User: The target is a BACK domain-containing protein from Ixodidae.

Target sequence: MHGVLVENVAMLYAAAIKFEAKDLEEFCFRFAMNHLTAVVQTDAFHKLEESAVKSFITKAAVYGAFKY

Starting nanobody, numbered sequentially along the chain: QVQLQESGGGLVQAGGSLRLSCAASGGTSSIFFVGWFRQAPGKEREFVAASLVGDGGPYYADSVRGRFTISRDNAKNTVYLEMNSLKPEDTAVYYCAAATSDSYGSYDLEEFMFWGQGTQVTVSS

Backbone model:
């Protein structure tokens, strides 16, 4: 049994962007921010397309994740 | 392999209701996402509603929020889309899609989502 997990949220984020599922995209982003260090080390995150990575990093900067 | 089969489409008058079903079979224990998408003639496939296993969802497109309800029957591996207050603009082929978590699987988005063959919904004015 599987739900949204650290291991799969990056792939779901990318799918949400592709299909313009805005509420799902926001949920995935917020979930990822709550688990950021772990999420960025996952295979799913490493497999993201460049545009999705840029989008994620830009949103994270606005959210305040990159202080220092 | 996960296989999805939609049913419940048809012709309905504006203001009417339909319930779509999506029955899943195969490797269903790894499914963490099931959703509904739709495609009108000449348009790209668009998101309608999604349900996540665990504590996620439900999620809806703005155009259907308040009118459509997604639900699941985990014992039957079936996801439903209850569509109320239907409008001619809801006319489309409705697709069920699922995503699995797979420790040995593909990292390709195409293999990330499994799609049904679709069911036609036509809403007359």

All structures here are predictions, and every gain, loss or tie is likewise estimated by computation, not measured.

The first mutation is F32→N in the binder's CDR1, where the phenylalanine rests against the target's G3, N8 and L12. What happens?

Model: It is expected to reduce affinity, so the starting design remains the baseline. The variant has no reliable pose, which leaves the cause uncertain, though this design may depend on the ring's nonpolar contact.

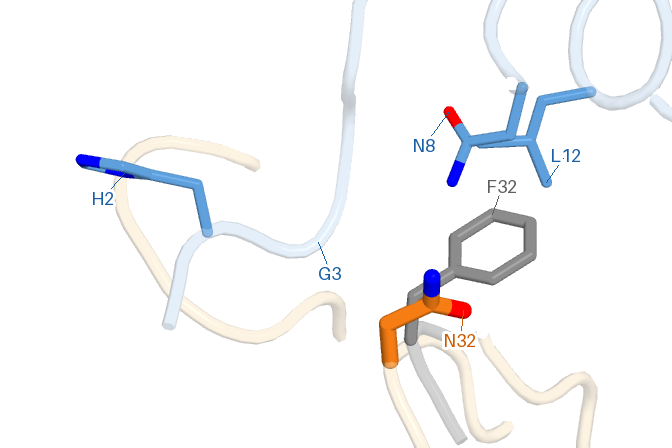
F32→N near the target's G3, N8 and L12, with the old side chain gray, the new one orange and target residues blue. Only one of the repeated predictions is pictured each time, with dashes for its possible hydrogen bonds; the text follows the consensus of the predictions, so the two can differ.

User: D55 in CDR2 makes no consistent contact with the target. What does D55→Y do?

Model: The modelled interface improves greatly, and this becomes the baseline. The tyrosine hydrogen-bonds to the target's H2 and lies against H2, L5, F27 and F31. A large ring probably covers hydrophobic surface that a short, charged aspartate cannot use.

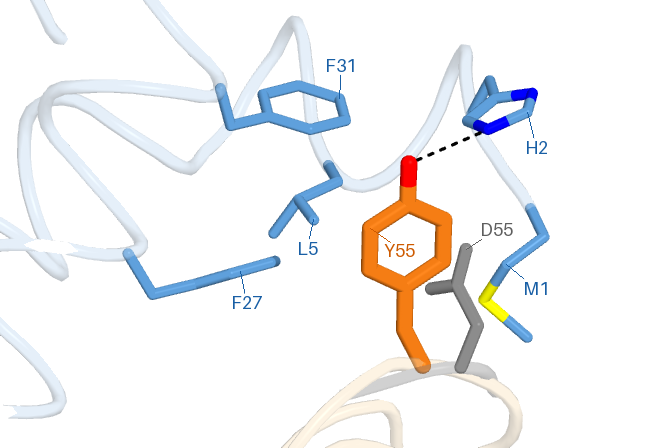
D55→Y with the target's H2, L5, F27 and F31.

User: In CDR3, S101 touches the target's V4. How does S101→N fare?

Model: Predicted affinity falls, so serine stays. Asparagine only grazes the target's H2, G3, L5 and N8. Nearby contacts shift too, with the binder's F32 trading the target's V4 and L5 for G3. The larger side chain may unsettle the fit.

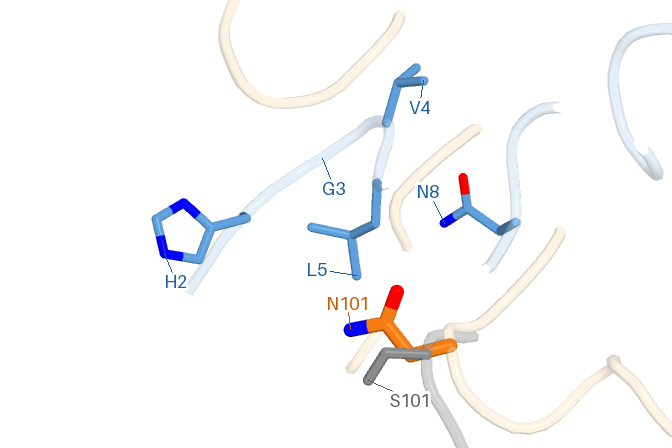
S101→N beside the target's G3, V4 and N8.

User: What about L109→I? This CDR3 leucine meets the target's M11, A15 and K18.

Model: The modelled interface is about as good as before, and leucine is retained. Isoleucine keeps the target's A15 and K18 and exchanges M11 for A14, so either hydrophobic shape seems to suit this helix face.

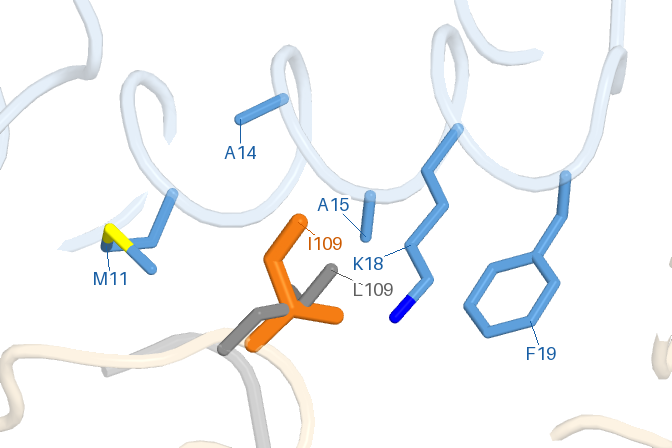
L109→I facing the target's M11, A14, A15 and K18.

User: F112, also in CDR3, sits against the target's N8, M11 and L12. What follows from F112→L?

Model: A large drop in affinity is expected, and the mutation is discarded. No dependable pose emerges. Leucine is hydrophobic too, but may be too small to replace the ring.

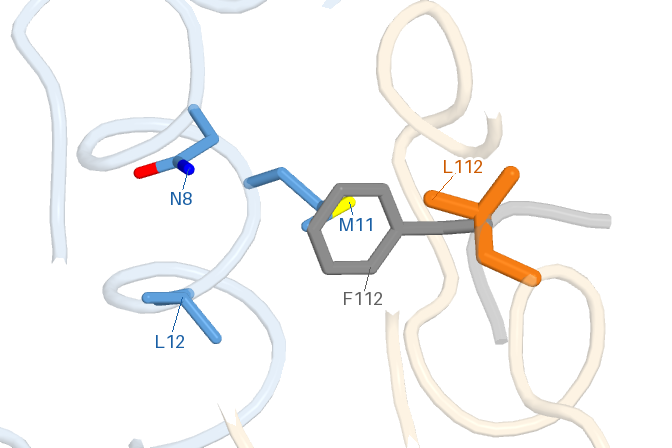
F112→L with the target's N8, M11 and L12.

User: The binder's Y55 hydrogen-bonds to the target's H2 and also contacts L5, F27 and F31. What does Y55→N give?

Model: The modelled interface deteriorates sharply, so tyrosine stays. Asparagine finds no lasting contact, and the binder's S101 and L109 lose the target's V4 and K18, respectively. This baseline apparently leans heavily on the ring.

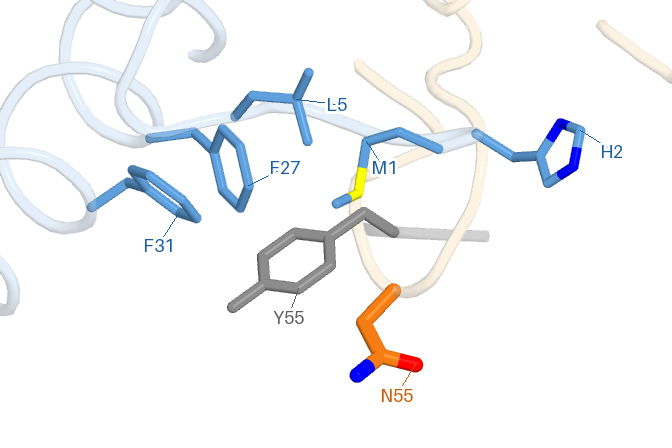
Y55→N near the target's H2, L5, F27 and F31.

User: This round pairs F33→Y in CDR1 with F112→L. F33 touches the target's L12 and L24, and F112 its N8, M11 and L12. What is the result?

Model: The pair is expected to reduce affinity greatly, and neither is kept. Again the pose is uncertain. Since F112→L alone has a similar outcome, the effect of the added hydroxyl at position 33 is unknown.

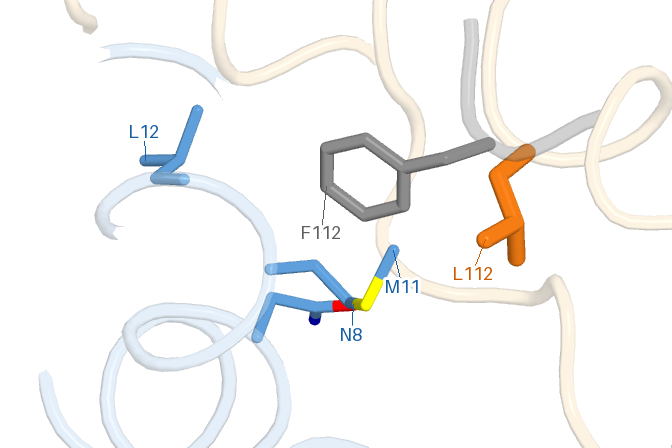
F112→L with the target's N8, M11 and L12, the variant laid onto the earlier design's pose.

User: And S101→Y, replacing the serine that touches the target's V4?

Model: The modelled interface deteriorates, leaving the baseline unchanged. Tyrosine still touches the target's V4 but finds no new partner. Together with the asparagine result, this suggests the position prefers a small residue.

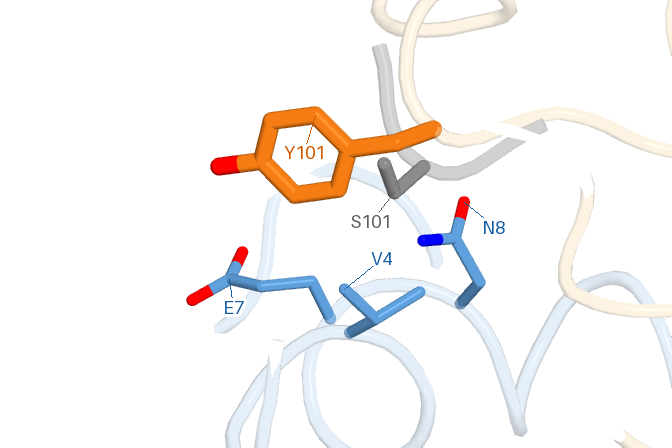
S101→Y near the target's V4, E7 and N8.

User: M113 in CDR3 only brushes the target's F19. How does M113→F compare?

Model: It is expected to enhance affinity and joins the baseline. The ring settles against the target's L12 and A15, plausibly extending the hydrophobic patch covered by the binder's neighbouring F112.

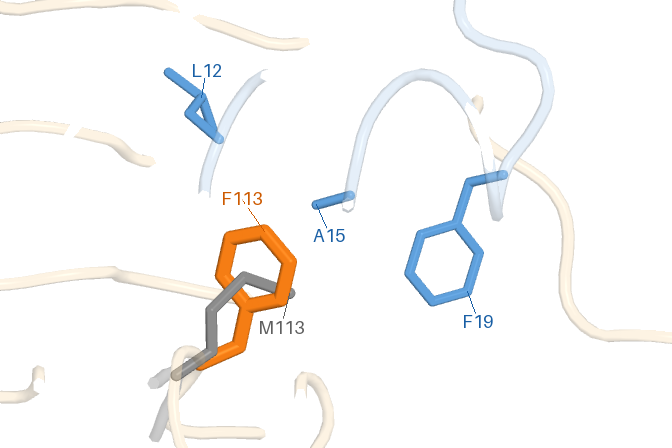
M113→F with the target's L12, A15 and F19.

User: Y55 now hydrogen-bonds to the backbone of the target's M1 and H2, and contacts M1, L5, F27 and F31. What does Y55→N do here?

Model: Predicted affinity is essentially unchanged, and tyrosine is kept. Asparagine again has no stable partner, so the contacts do not explain the tie. Perhaps the binder's F113 makes it less dependent on position 55.

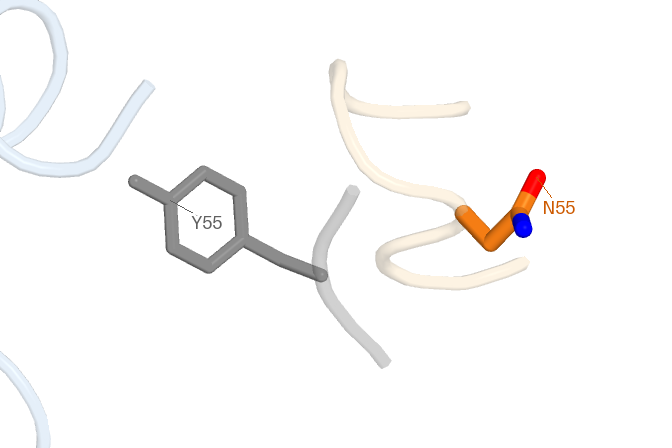
Y55→N, with the old binder laid onto the new pose and no target residue close enough to draw.

User: Y107 in CDR3 leans on the target's K47. What about Y107→F?

Model: The modelled interface holds level, so the baseline stands. Phenylalanine makes no persistent contact, but the binder's Y104 backbone gains a hydrogen bond to the target's K47, and the binder's L52 reaches the target's L24. These may offset the loss.

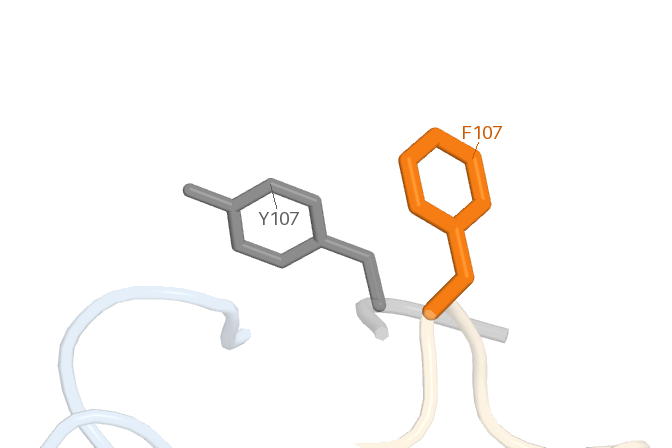
Y107→F, with the old binder laid onto the new pose and no target residue near enough to show.

User: With F113 present, F112 still contacts the target's N8, M11 and L12. How does F112→L fare now?

Model: It is expected to reduce affinity, though less severely than before, and is not adopted. Leucine holds the target's M11 and L12 but misses N8, while the binder's F47 loses the target's F19. The broader ring seems to fill this site better in both backgrounds.

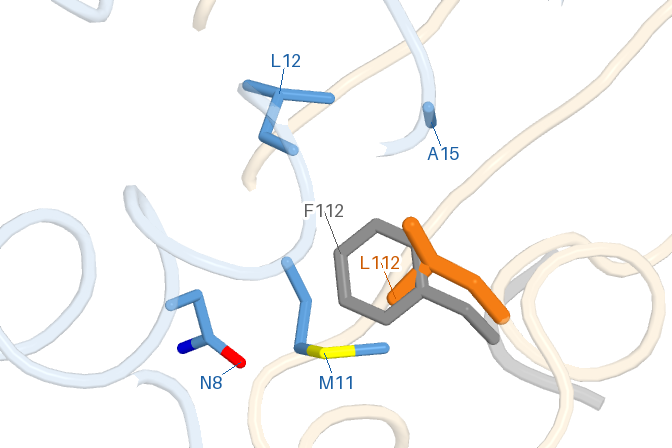
F112→L against the target's N8, M11, L12 and A15.

User: L52 in CDR2 touches the target's L12 and F27. What comes of L52→W?

Model: The modelled interface deteriorates, so leucine remains. Tryptophan keeps both partners and adds the target's L24, yet the binder's F47 loses the target's F19. The extra bulk may shift the binder at a cost elsewhere.

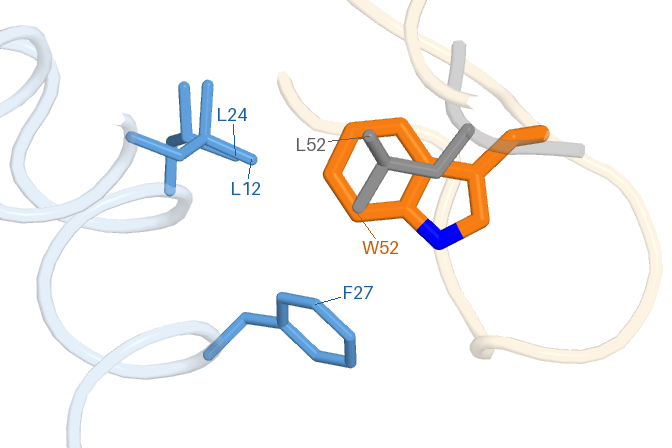
L52→W among the target's L12, L24 and F27.

User: Next come Y59→F in CDR2 and Y104→D in CDR3. Y59 lies against the target's D23, L24 and F27, and Y104 against its D43. What happens?

Model: Together they are expected to enhance affinity, and both enter the baseline. F59 keeps the same partners, while D104 has no regular contact. The binder's L52 gains the target's L24, and Y55 loses the target's F27 but hydrogen-bonds to its L5 backbone. The contacts offer no clear explanation, and neither mutation can be credited alone.

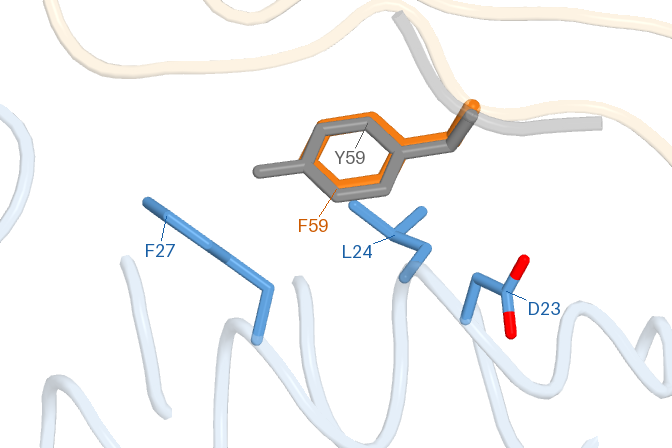
Y59→F with the target's D23, L24 and F27.

User: The binder's F32 now rests on the target's V4, L5 and N8. What does F32→N do in this setting?

Model: The modelled interface improves, making this the baseline. Asparagine touches the target's G3 and hydrogen-bonds to N8. The binder's S29 and S30 form backbone hydrogen bonds with the target's H2 and G3, although some hydrophobic contacts with its L12 and F19 disappear. The smaller residue probably lets CDR1 pair with the target's N-terminus. Unlike the starting design, this background may have enough support elsewhere to spare the ring.

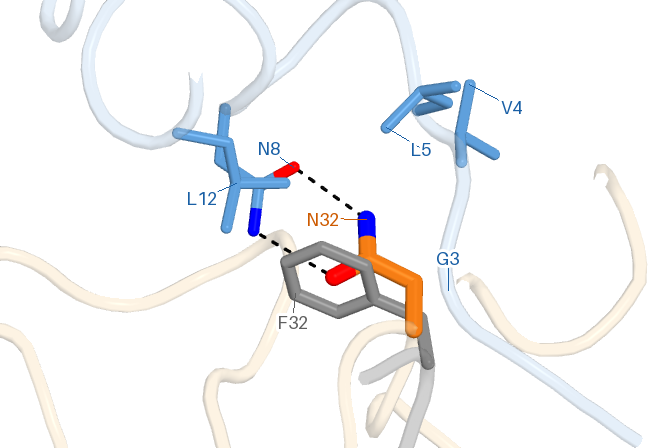
F32→N near the target's G3, V4, L5 and N8.

User: The binder's F59 contacts the target's D23, L24 and F27. What about F59→R?

Model: Predicted affinity drops steeply, so phenylalanine stays. Arginine keeps those partners and forms a salt bridge with the target's D23, but the backbone bonds from the binder's S29 and S30 vanish. The new charge pair apparently cannot make up for losing the ring and that CDR1 pairing.

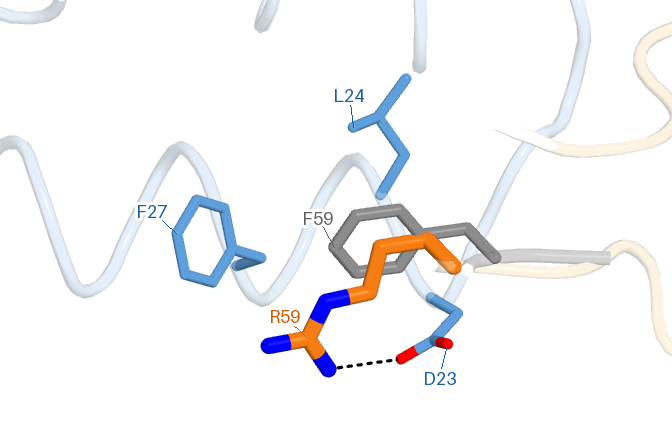
F59→R with the target's D23, L24 and F27.

User: Which design is best overall?

Model: The one carrying F32→N, D55→Y, Y59→F, Y104→D and M113→F. Its modelled interface is greatly improved over the start and is predicted with confidence.

Final sequence: QVQLQESGGGLVQAGGSLRLSCAASGGTSSINFVGWFRQAPGKEREFVAASLVGYGGPFYADSVRGRFTISRDNAKNTVYLEMNSLKPEDTAVYYCAAATSDSDGSYDLEEFFFWGQGTQVTVSS

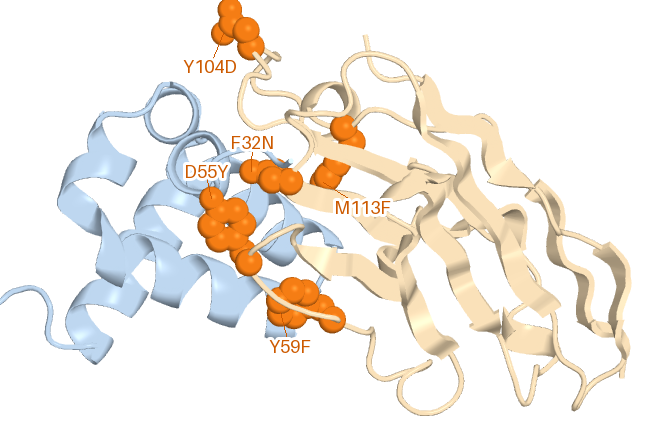
The whole final complex, with the target pale blue, the binder pale orange and side chains that differ from the start as orange spheres.

User: What does this target want from a binder?

Model: The predictions favor hydrophobic coverage of its helices, especially by aromatic rings. The binder's F112 covers the target's N8, M11 and L12, with F113 on A15 and leucine or isoleucine at 109 alongside. The binder's Y55 meets the target's L5, F27 and F31, though its importance varies with the background. L52 and F59 cover the target's L24 and F27, while framework F37 and F47 meet its F19 and A21.

Polar contacts complete the final model. CDR1 pairs with the target's N-terminal backbone, and N32 hydrogen-bonds to the target's N8, a choice favored only in the later background. The binder's R65 and D104 form salt bridges with the target's D23 and K47, respectively, although D104 also sits near the like-charged D43.

The predictions argue against shrinking the binder's F112 to leucine, enlarging S101, putting tryptophan at 52, or trading the ring at 59 for arginine, even with a salt bridge on offer.